Interviewer: An aspartate on a strand of endoribonuclease YbeY, from Candidatus Amesbacteria, makes backbone hydrogen bonds with three consecutive residues of an antibody Fv.

The target is: MINTVIINELGYKVDRDGLLAAVEETIRSKGVKERTEIVISLVDEAEMKKLHKQYMETDETTDVLSFPLEFDRVYPDGITRLGDIAVCVPVAERQARENGRSIQEEINFLVRHGAMHLLGVHHE

The starting Fv is: VH: EVQLVQSGAEVKKPGESLKISCKGSGYDFTDDWIGWVRQMPGKGLEWMGIINLSKLKIRYSPSFQGQVTISADKSITTAYLQWSSLKASDTAMYYCARYTGEESSPPFDLWGQGTLVTVSS VL: DIVMTQTPLSSPVTLGQPASISCRSSMSLLVLIFLKQSSWLQQRPGQPPRLLIYELYFRYSGVPDRFSGSGAGTDFTLKISRVEAEDVGVYYCMQYPFLLVTFGGGTKVEIK

Co-folded model of the target and the binder:
Amino acid sequence: MINTVIINELGYKVDRDGLLAAVEETIRSKGVKERTEIVISLVDEAEMKKLHKQYMETDETTDVLSFPLEFDRVYPDGITRLGDIAVCVPVAERQARENGRSIQEEINFLVRHGAMHLLGVHHE
Amino acid sequence: EVQLVQSGAEVKKPGESLKISCKGSGYDFTDDWIGWVRQMPGKGLEWMGIINLSKLKIRYSPSFQGQVTISADKSITTAYLQWSSLKASDTAMYYCARYTGEESSPPFDLWGQGTLVTVSS
Amino acid sequence: DIVMTQTPLSSPVTLGQPASISCRSSMSLLVLIFLKQSSWLQQRPGQPPRLLIYELYFRYSGVPDRFSGSGAGTDFTLKISRVEAEDVGVYYCMQYPFLLVTFGGGTKVEIK
Repeated sequence: MINTVIINELGYKVDRDGLLAAVEETIRSKGVKERTEIVISLVDEAEMKKLHKQYMETDETTDVLSFPLEFDRVYPDGITRLGDIAVCVPVAERQARENGRSIQEEINFLVRHGAMHLLGVHHE
Repeated sequence: EVQLVQSGAEVKKPGESLKISCKGSGYDFTDDWIGWVRQMPGKGLEWMGIINLSKLKIRYSPSFQGQVTISADKSITTAYLQWSSLKASDTAMYYCARYTGEESSPPFDLWGQGTLVTVSS
Repeated sequence: DIVMTQTPLSSPVTLGQPASISCRSSMSLLVLIFLKQSSWLQQRPGQPPRLLIYELYFRYSGVPDRFSGSGAGTDFTLKISRVEAEDVGVYYCMQYPFLLVTFGGGTKVEIK
């Protein structure tokens, strides 16, 4: 079972089922069978710049950030927690226009990339 | 014996400079992080910042950025906390604490004894 | 920016009775990394702080099993199953992702 939590405090309009499907496809494509959890946060540019400055030590503007966890301890609930993904929705909206696709397609693409990054840290 | 030993208590006047120290001994602290914590009389703990002893990389709490200087001398495994001009509001107990920084390791599992700094006219 | 709201501020407890201390982090993003890097400290009167619980659940070496931790989301809790005289002091929650540390305001545990 894959538990994907979406944090959307700013109220962006997204297809939640599409996001959940993109995450699940990515995780299963890497052969993960454990019970897992991922948190996806949908943020604006101000919040993304703050996250980047405070936690990544660079001033780069970015569309998605991934914060992987390496979790080798057994917890009572039996869930493996893969990490957090932050997606900057305004940046994704601009990229969608530039790439000629819908905003939802762009967000799903960024979420797949974030999920692959979390899995690359855990599988290498 | 593995320990962090801090410099002794200080009594100062406003406007004076001060540098206090935290020395790691009994273990190779070279790759460890040493953090600084302020505790004003009767108050809780406040995070000030942290330094890696070998890399000399520093991270300040936003509240203390520009208010103090954190530094280290890796040859003697010592971290420092420094004020260029003390204020009466700097009167507090100051602790140092160690974190190895390794994934899943216990954070700040070793603490110094504290340095009492008193700033009064 | 990040605030840790710790409750209660004071916990007078009859010897041998349980105590429960809670923290809530204002960090509503990056929930998993912040929750994993949650700890509890004890400060006995006149002493430096000492680590009790780290990574939410794990007792540090030498910490009695009457201390336990748990949490989910932005909330985490320290429990003492039977308070003893040596447990008097102030307890602080802490989060430390990316070496940016935040403390809760503290909870004073005392025998009534």

How do they meet?

Designer: Structures and binding changes alike are computed here, not measured. Numbering runs sequentially along each chain; I mark antibody residues heavy or light, and the rest are the target's. The aspartate is Asp84, held by light Val31, Leu32 and Ile33 in CDR-L1. CDR-L2 meets the Arg73 loop, CDR-L3 meets helical Tyr55, and CDR-H2 forms salt bridges with Glu57. This Fv is our first template.

Interviewer: Would ordering light Phe58Trp give me a better binder?

Designer: No, an equivalent one is predicted, so the template stays. The larger CDR-L2 ring still rests on Arg73 and trades Tyr75 for Pro76, apparently an even exchange.

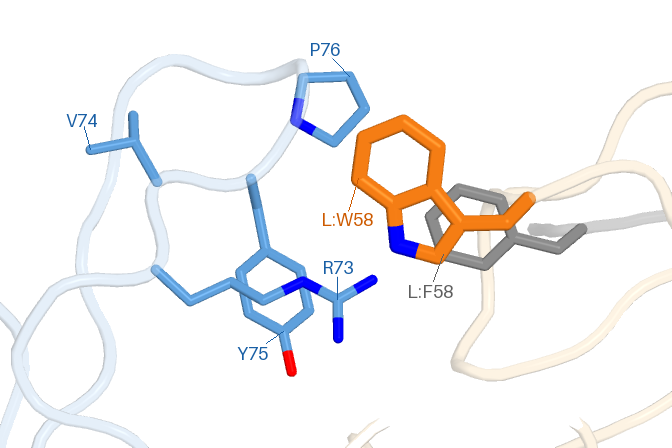
Light Phe58Trp, old side chain gray and new orange, with target Arg73, Tyr75 and Pro76 in blue. Throughout, dashed lines are the polar contacts of just the one model drawn; the text counts only contacts that most of the models share.

Interviewer: Should light Leu32Arg go into the affinity-maturation round?

Designer: No; it is expected to undermine binding. Leucine nestles against Glu37, Ile38, Val39, Arg81 and Gly83. Arginine keeps the Asp84 bond but moves to Phe67, Leu69 and the Pro68 backbone, and the pose shifts. The leucine's niche probably cannot accommodate a long, charged side chain.

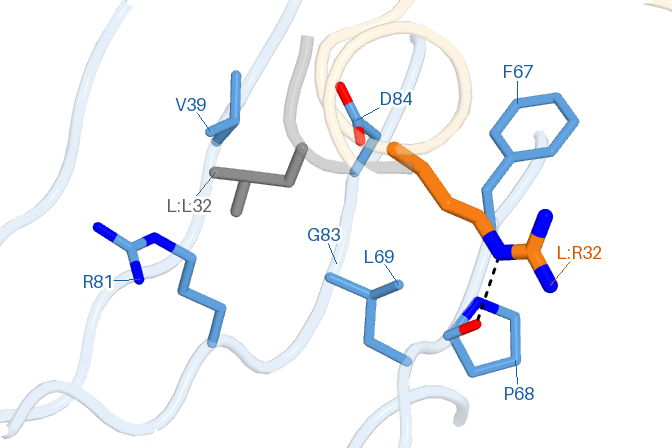
Light Leu32Arg with target Val39, Phe67, Pro68, Leu69 and Asp84.

Interviewer: What's the verdict on light Leu30Arg with light Leu32Ala?

Designer: Unfavourable, with weaker predicted binding. Light Leu30 lies against Leu51, Tyr55, Phe67 and Asp84; arginine abandons them for Ile7. Alanine loses the Glu37 to Val39 stretch, and the Fv repositions. Lost hydrophobic burial is a likely cause, though the changes cannot be separated.

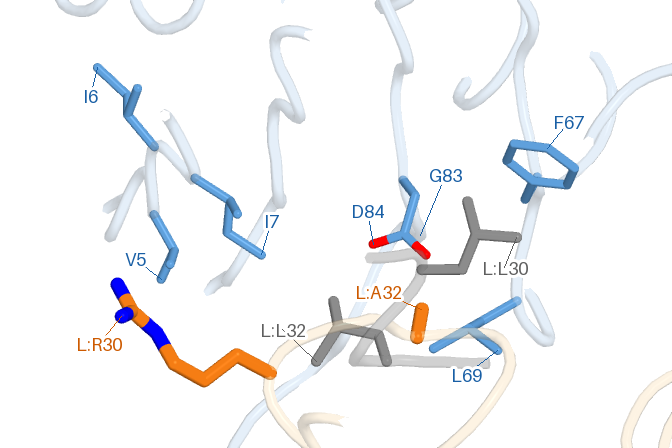
Light Leu30Arg and Leu32Ala with target Ile7, Phe67, Leu69 and Asp84.

Interviewer: Would a mutant with light Leu30Met, Ile33Arg and Tyr57Ser be a better one to order?

Designer: No, it is modelled as a worse binder. Methionine keeps most of leucine's contacts, and arginine retains Leu69 and Asp84 while bonding to the Pro68 backbone. In CDR-L2, serine touches Pro76 and Asp77 but gives up Tyr75. Light Phe34 also leaves Tyr55, so reduced aromatic packing may contribute.

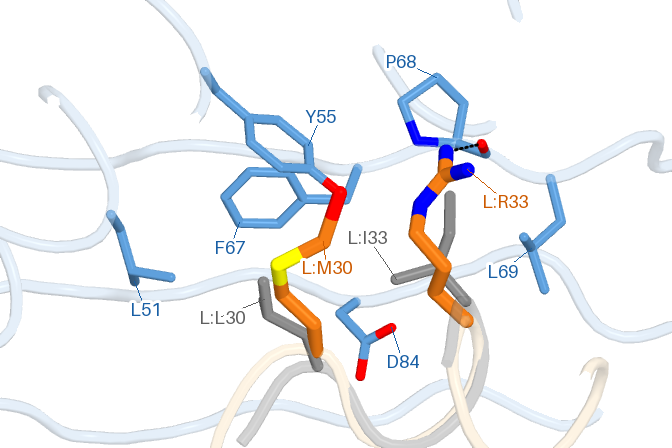
Light Leu30Met and Ile33Arg with target Leu51, Tyr55, Pro68 and Leu69.

Interviewer: Should heavy Ser104Arg, light Leu32Arg and light Phe98Tyr go into maturation?

Designer: No; predicted binding falls sharply. In CDR-H3, heavy Arg104 replaces a backbone bond to Arg73 with salt bridges to Glu70 and Asp72, but sits near Arg73's like charge. Light Arg32 again vacates the leucine's niche, light Tyr98 in CDR-L3 leaves Tyr55 and Phe67 for Gln54, and the pose moves. New salt bridges seem insufficient compensation.

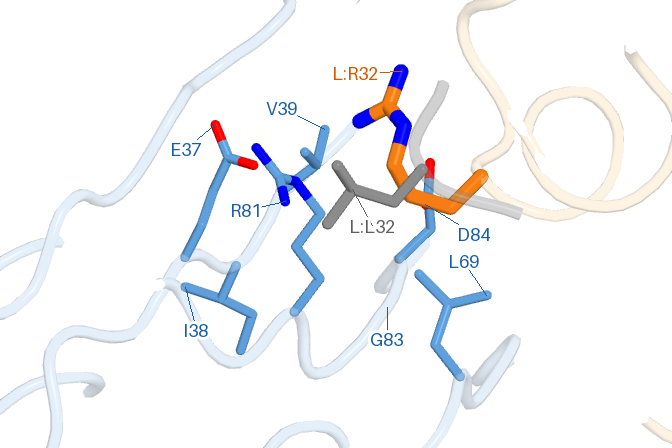
Light Leu32Arg with target Glu37, Val39, Leu69 and Asp84.

Interviewer: What's the verdict on light Leu29Ser with light Glu55Asp?

Designer: Favourable: predicted binding improves, and this becomes the template. Light Leu29 leans on Val43 and Glu47, whereas serine hydrogen-bonds to Glu47 and, through the backbone, Ser41. A small hydroxyl plausibly suits that acidic neighbour. Light Asp55 keeps CDR-L2's salt bridge to Arg73 with less packing. Neither change can take sole credit.

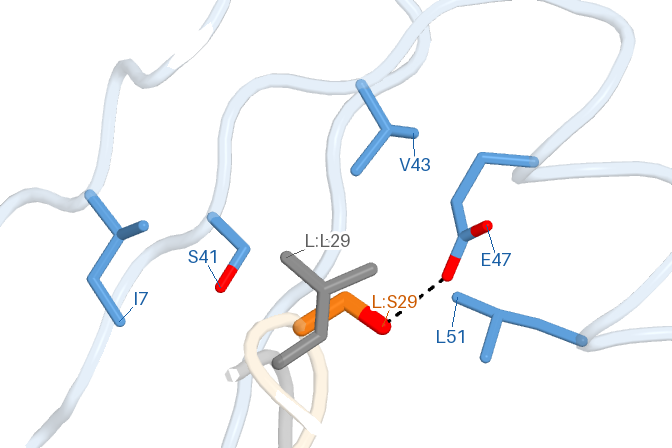
Light Leu29Ser with target Ser41, Val43 and Glu47.

Interviewer: Would ordering light Val31Leu, Lys36Arg and Phe98Ile improve on that?

Designer: No, the prediction is a worse binder. Light Leu31 loses valine's Ile7 contact and Asp84 backbone bond, while light Ile98 keeps Tyr55 but exchanges Phe67 for Glu57. Light Arg36 leaves Tyr75 and Arg81, gaining bonds to Pro68 and Glu70. The losses around Asp84 and Phe67 may outweigh those gains.

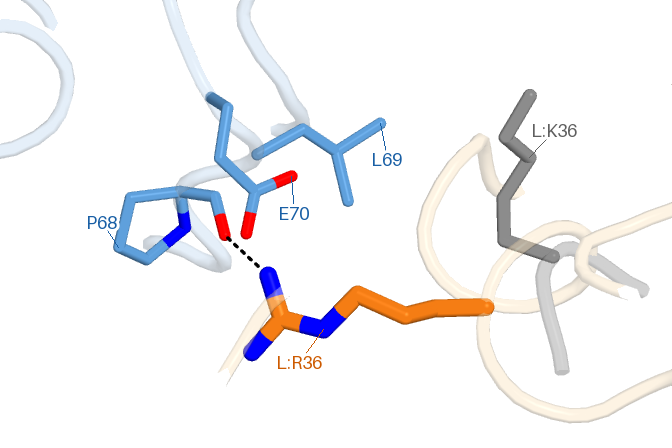
Light Lys36Arg, the old binder overlaid on the new pose, with target Pro68, Leu69 and Glu70.

Interviewer: Does light Ser29Pro belong in the maturation round?

Designer: Optional; modelled binding seems unaffected, and the template keeps serine. Proline retains the Ser41 backbone bond and touches Glu47 and Leu51, perhaps making up in packing for the missing hydrogen bond to Glu47.

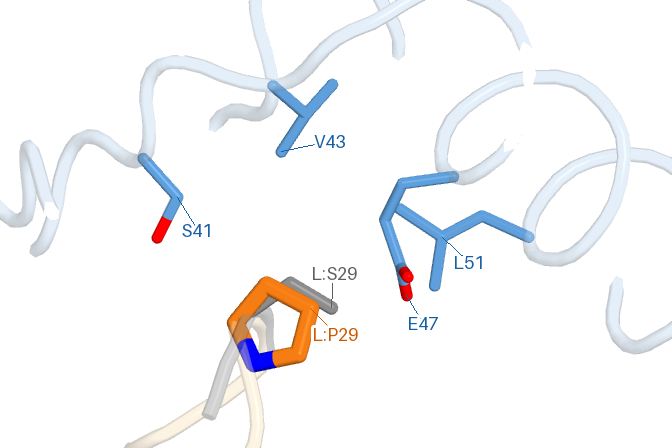
Light Ser29Pro with target Ser41, Glu47 and Leu51.

Interviewer: And the verdict on light Phe34Ile, Tyr57Phe and Leu100Phe?

Designer: Unfavourable, with far weaker predicted binding. Light Phe34 in CDR-L1 and light Leu100 in CDR-L3 both press on Tyr55. Their replacements let go: isoleucine finds no lasting partner and phenylalanine moves to Gln54. Light Phe57 preserves the Tyr75 and Pro76 contacts, so I suspect the losses at Tyr55.

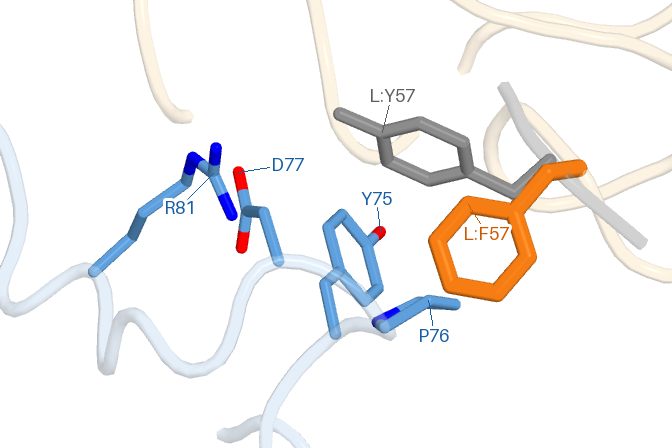
Light Tyr57Phe with target Tyr75 and Pro76.

Interviewer: Would I get a better binder by ordering light Tyr57Ser, Phe98Ile and Leu100Asn?

Designer: No, a much worse one is expected. Light Ser57 loses Tyr75 and Pro76, light Ile98 loses Phe67, and light Asn100 loses Tyr55. The Fv shifts, and heavy Lys57's salt bridge to Glu57 disappears. Smaller or more polar side chains probably cover these rings poorly.

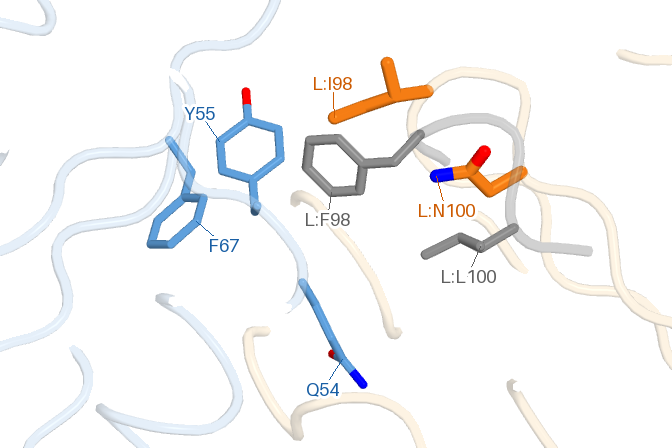
Light Phe98Ile and Leu100Asn with target Gln54, Tyr55 and Phe67.

Interviewer: Should light Lys36Arg, Gln37Phe and Asp55Glu go into maturation?

Designer: Yes; together they boost predicted binding, giving a new template. Light Lys36 sits near positively charged Arg81; arginine avoids it and hydrogen-bonds to Tyr75 and the Glu70 backbone. The restored, longer light Glu55 keeps the Arg73 bridge and reaches Tyr75. Light Phe37 just grazes Leu69, where glutamine has no stable contact. Added hydrogen bonding may explain the gain, but light Arg36 also appears in a losing mutant, so credit stays shared.

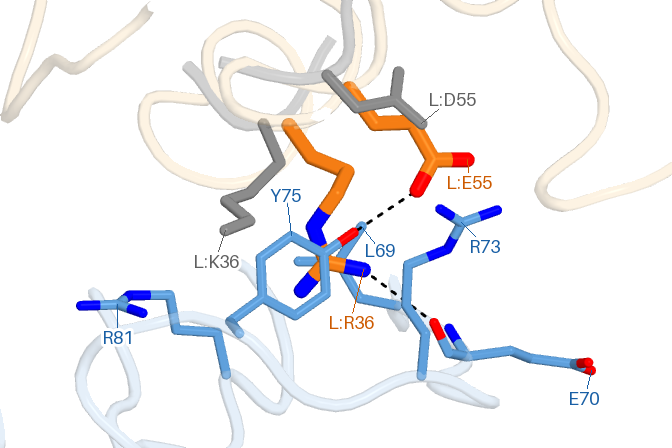
Light Lys36Arg and Asp55Glu with target Glu70, Arg73, Tyr75 and Arg81.

Interviewer: What's the verdict on light Glu55Trp?

Designer: Unfavourable: computed binding weakens. Tryptophan only brushes Arg73, sacrificing the salt bridge and the Tyr75 hydrogen bond. Both glutamate and aspartate make that bridge, suggesting that negative charge matters here.

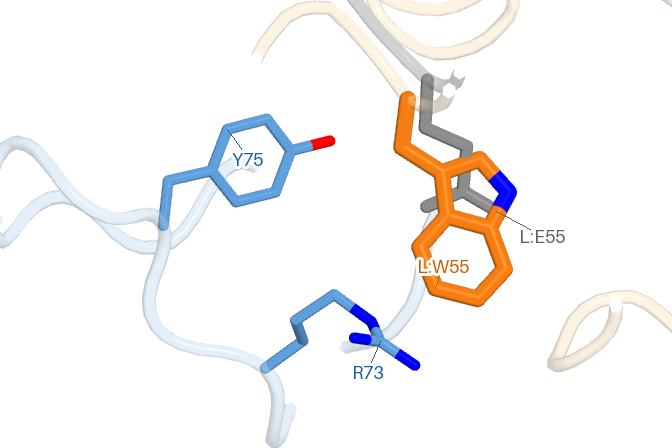
Light Glu55Trp with target Arg73 and Tyr75.

Interviewer: Would ordering light Val31Leu alone give me a better binder?

Designer: No, a worse one is predicted. Leucine keeps Ile7 and the Asp84 bond and adds Val39, so its own contacts don't explain it. Elsewhere, light Arg36 loses Tyr75 while gaining a Glu70 salt bridge; the extra bulk might disturb the loop.

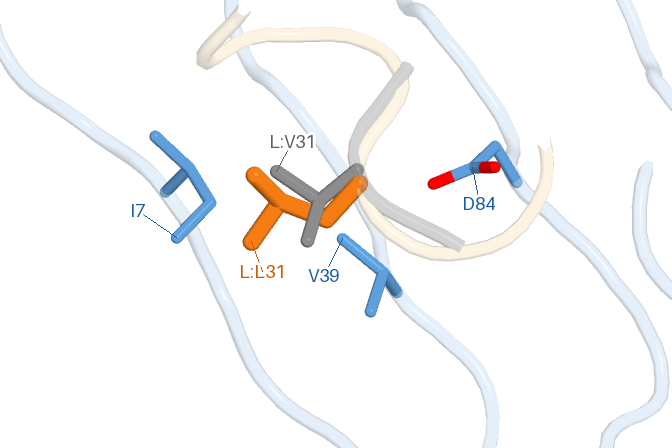
Light Val31Leu with target Ile7, Val39 and Asp84.

Interviewer: Should the maturation round include light Ser29Ala with light Leu32Lys?

Designer: No; they severely undermine modelled binding. Alanine loses the Ser41 and Glu47 bonds and merely skims Ile7. Lysine leaves the leucine's niche for Tyr55, Phe67, Pro68 and Leu69, and the pose changes. That echoes light Arg32, although either change could contribute.

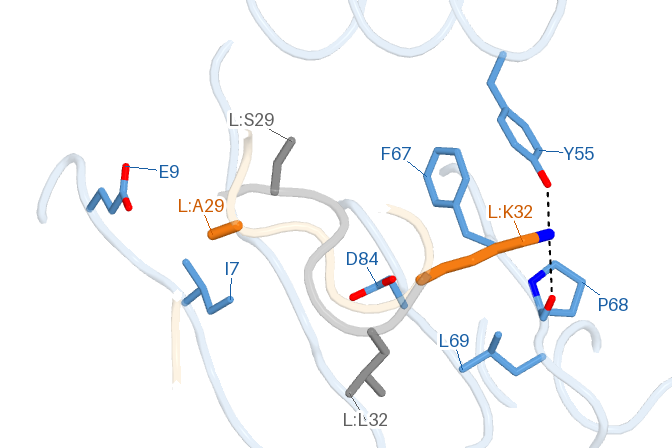
Light Ser29Ala and Leu32Lys with target Ile7, Tyr55, Phe67 and Leu69.

Interviewer: What's the verdict on light Phe58Val?

Designer: Favourable: predicted binding improves, making this the template. Valine gives up the ring's Arg73 and Tyr75 contacts and holds none itself, so the gain has no direct explanation. The interface may settle differently: light Ser28 gains a backbone bond to Ser41, light Val31 reaches Val39, and light Leu35 meets Arg81.

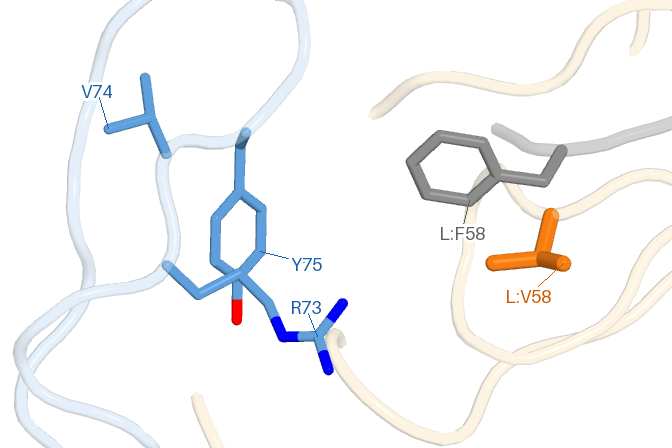
Light Phe58Val with target Arg73, Val74 and Tyr75.

Interviewer: Which mutant ranks best overall?

Designer: That one, carrying light Leu29Ser, Lys36Arg, Gln37Phe and Phe58Val. Its predicted binding is far better than the start's, and its interface is modelled with confidence.

Its sequence is: VH: EVQLVQSGAEVKKPGESLKISCKGSGYDFTDDWIGWVRQMPGKGLEWMGIINLSKLKIRYSPSFQGQVTISADKSITTAYLQWSSLKASDTAMYYCARYTGEESSPPFDLWGQGTLVTVSS VL: DIVMTQTPLSSPVTLGQPASISCRSSMSSLVLIFLRFSSWLQQRPGQPPRLLIYELYVRYSGVPDRFSGSGAGTDFTLKISRVEAEDVGVYYCMQYPFLLVTFGGGTKVEIK

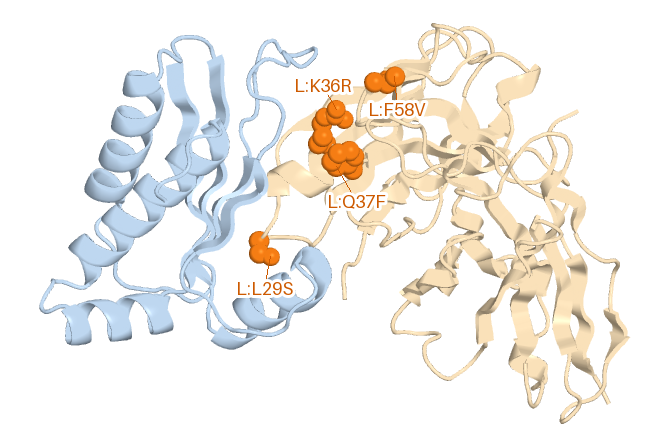
The final complex, target pale blue and binder pale orange, with side chains that differ from the start as orange spheres.

Interviewer: So what does this target want?

Designer: The predictions favor a CDR-L1 backbone bonded to Asp84, with valine at light 31 and leucine at light 32 against the strands. They favor hydrophobic cover for Tyr55 and Phe67 from light Leu30, Phe34, Phe98 and Leu100, and an aromatic light 57 on Tyr75 and Pro76, though that evidence comes from combined changes.

Around this core, they favor serine or proline at light 29, an acid at light 55, valine over a large ring at light 58, and light Arg36 in company with light Phe37 and Glu55. They argue against positive charge at light 32, extra bulk at light 31, and uncovering the target's aromatic rings.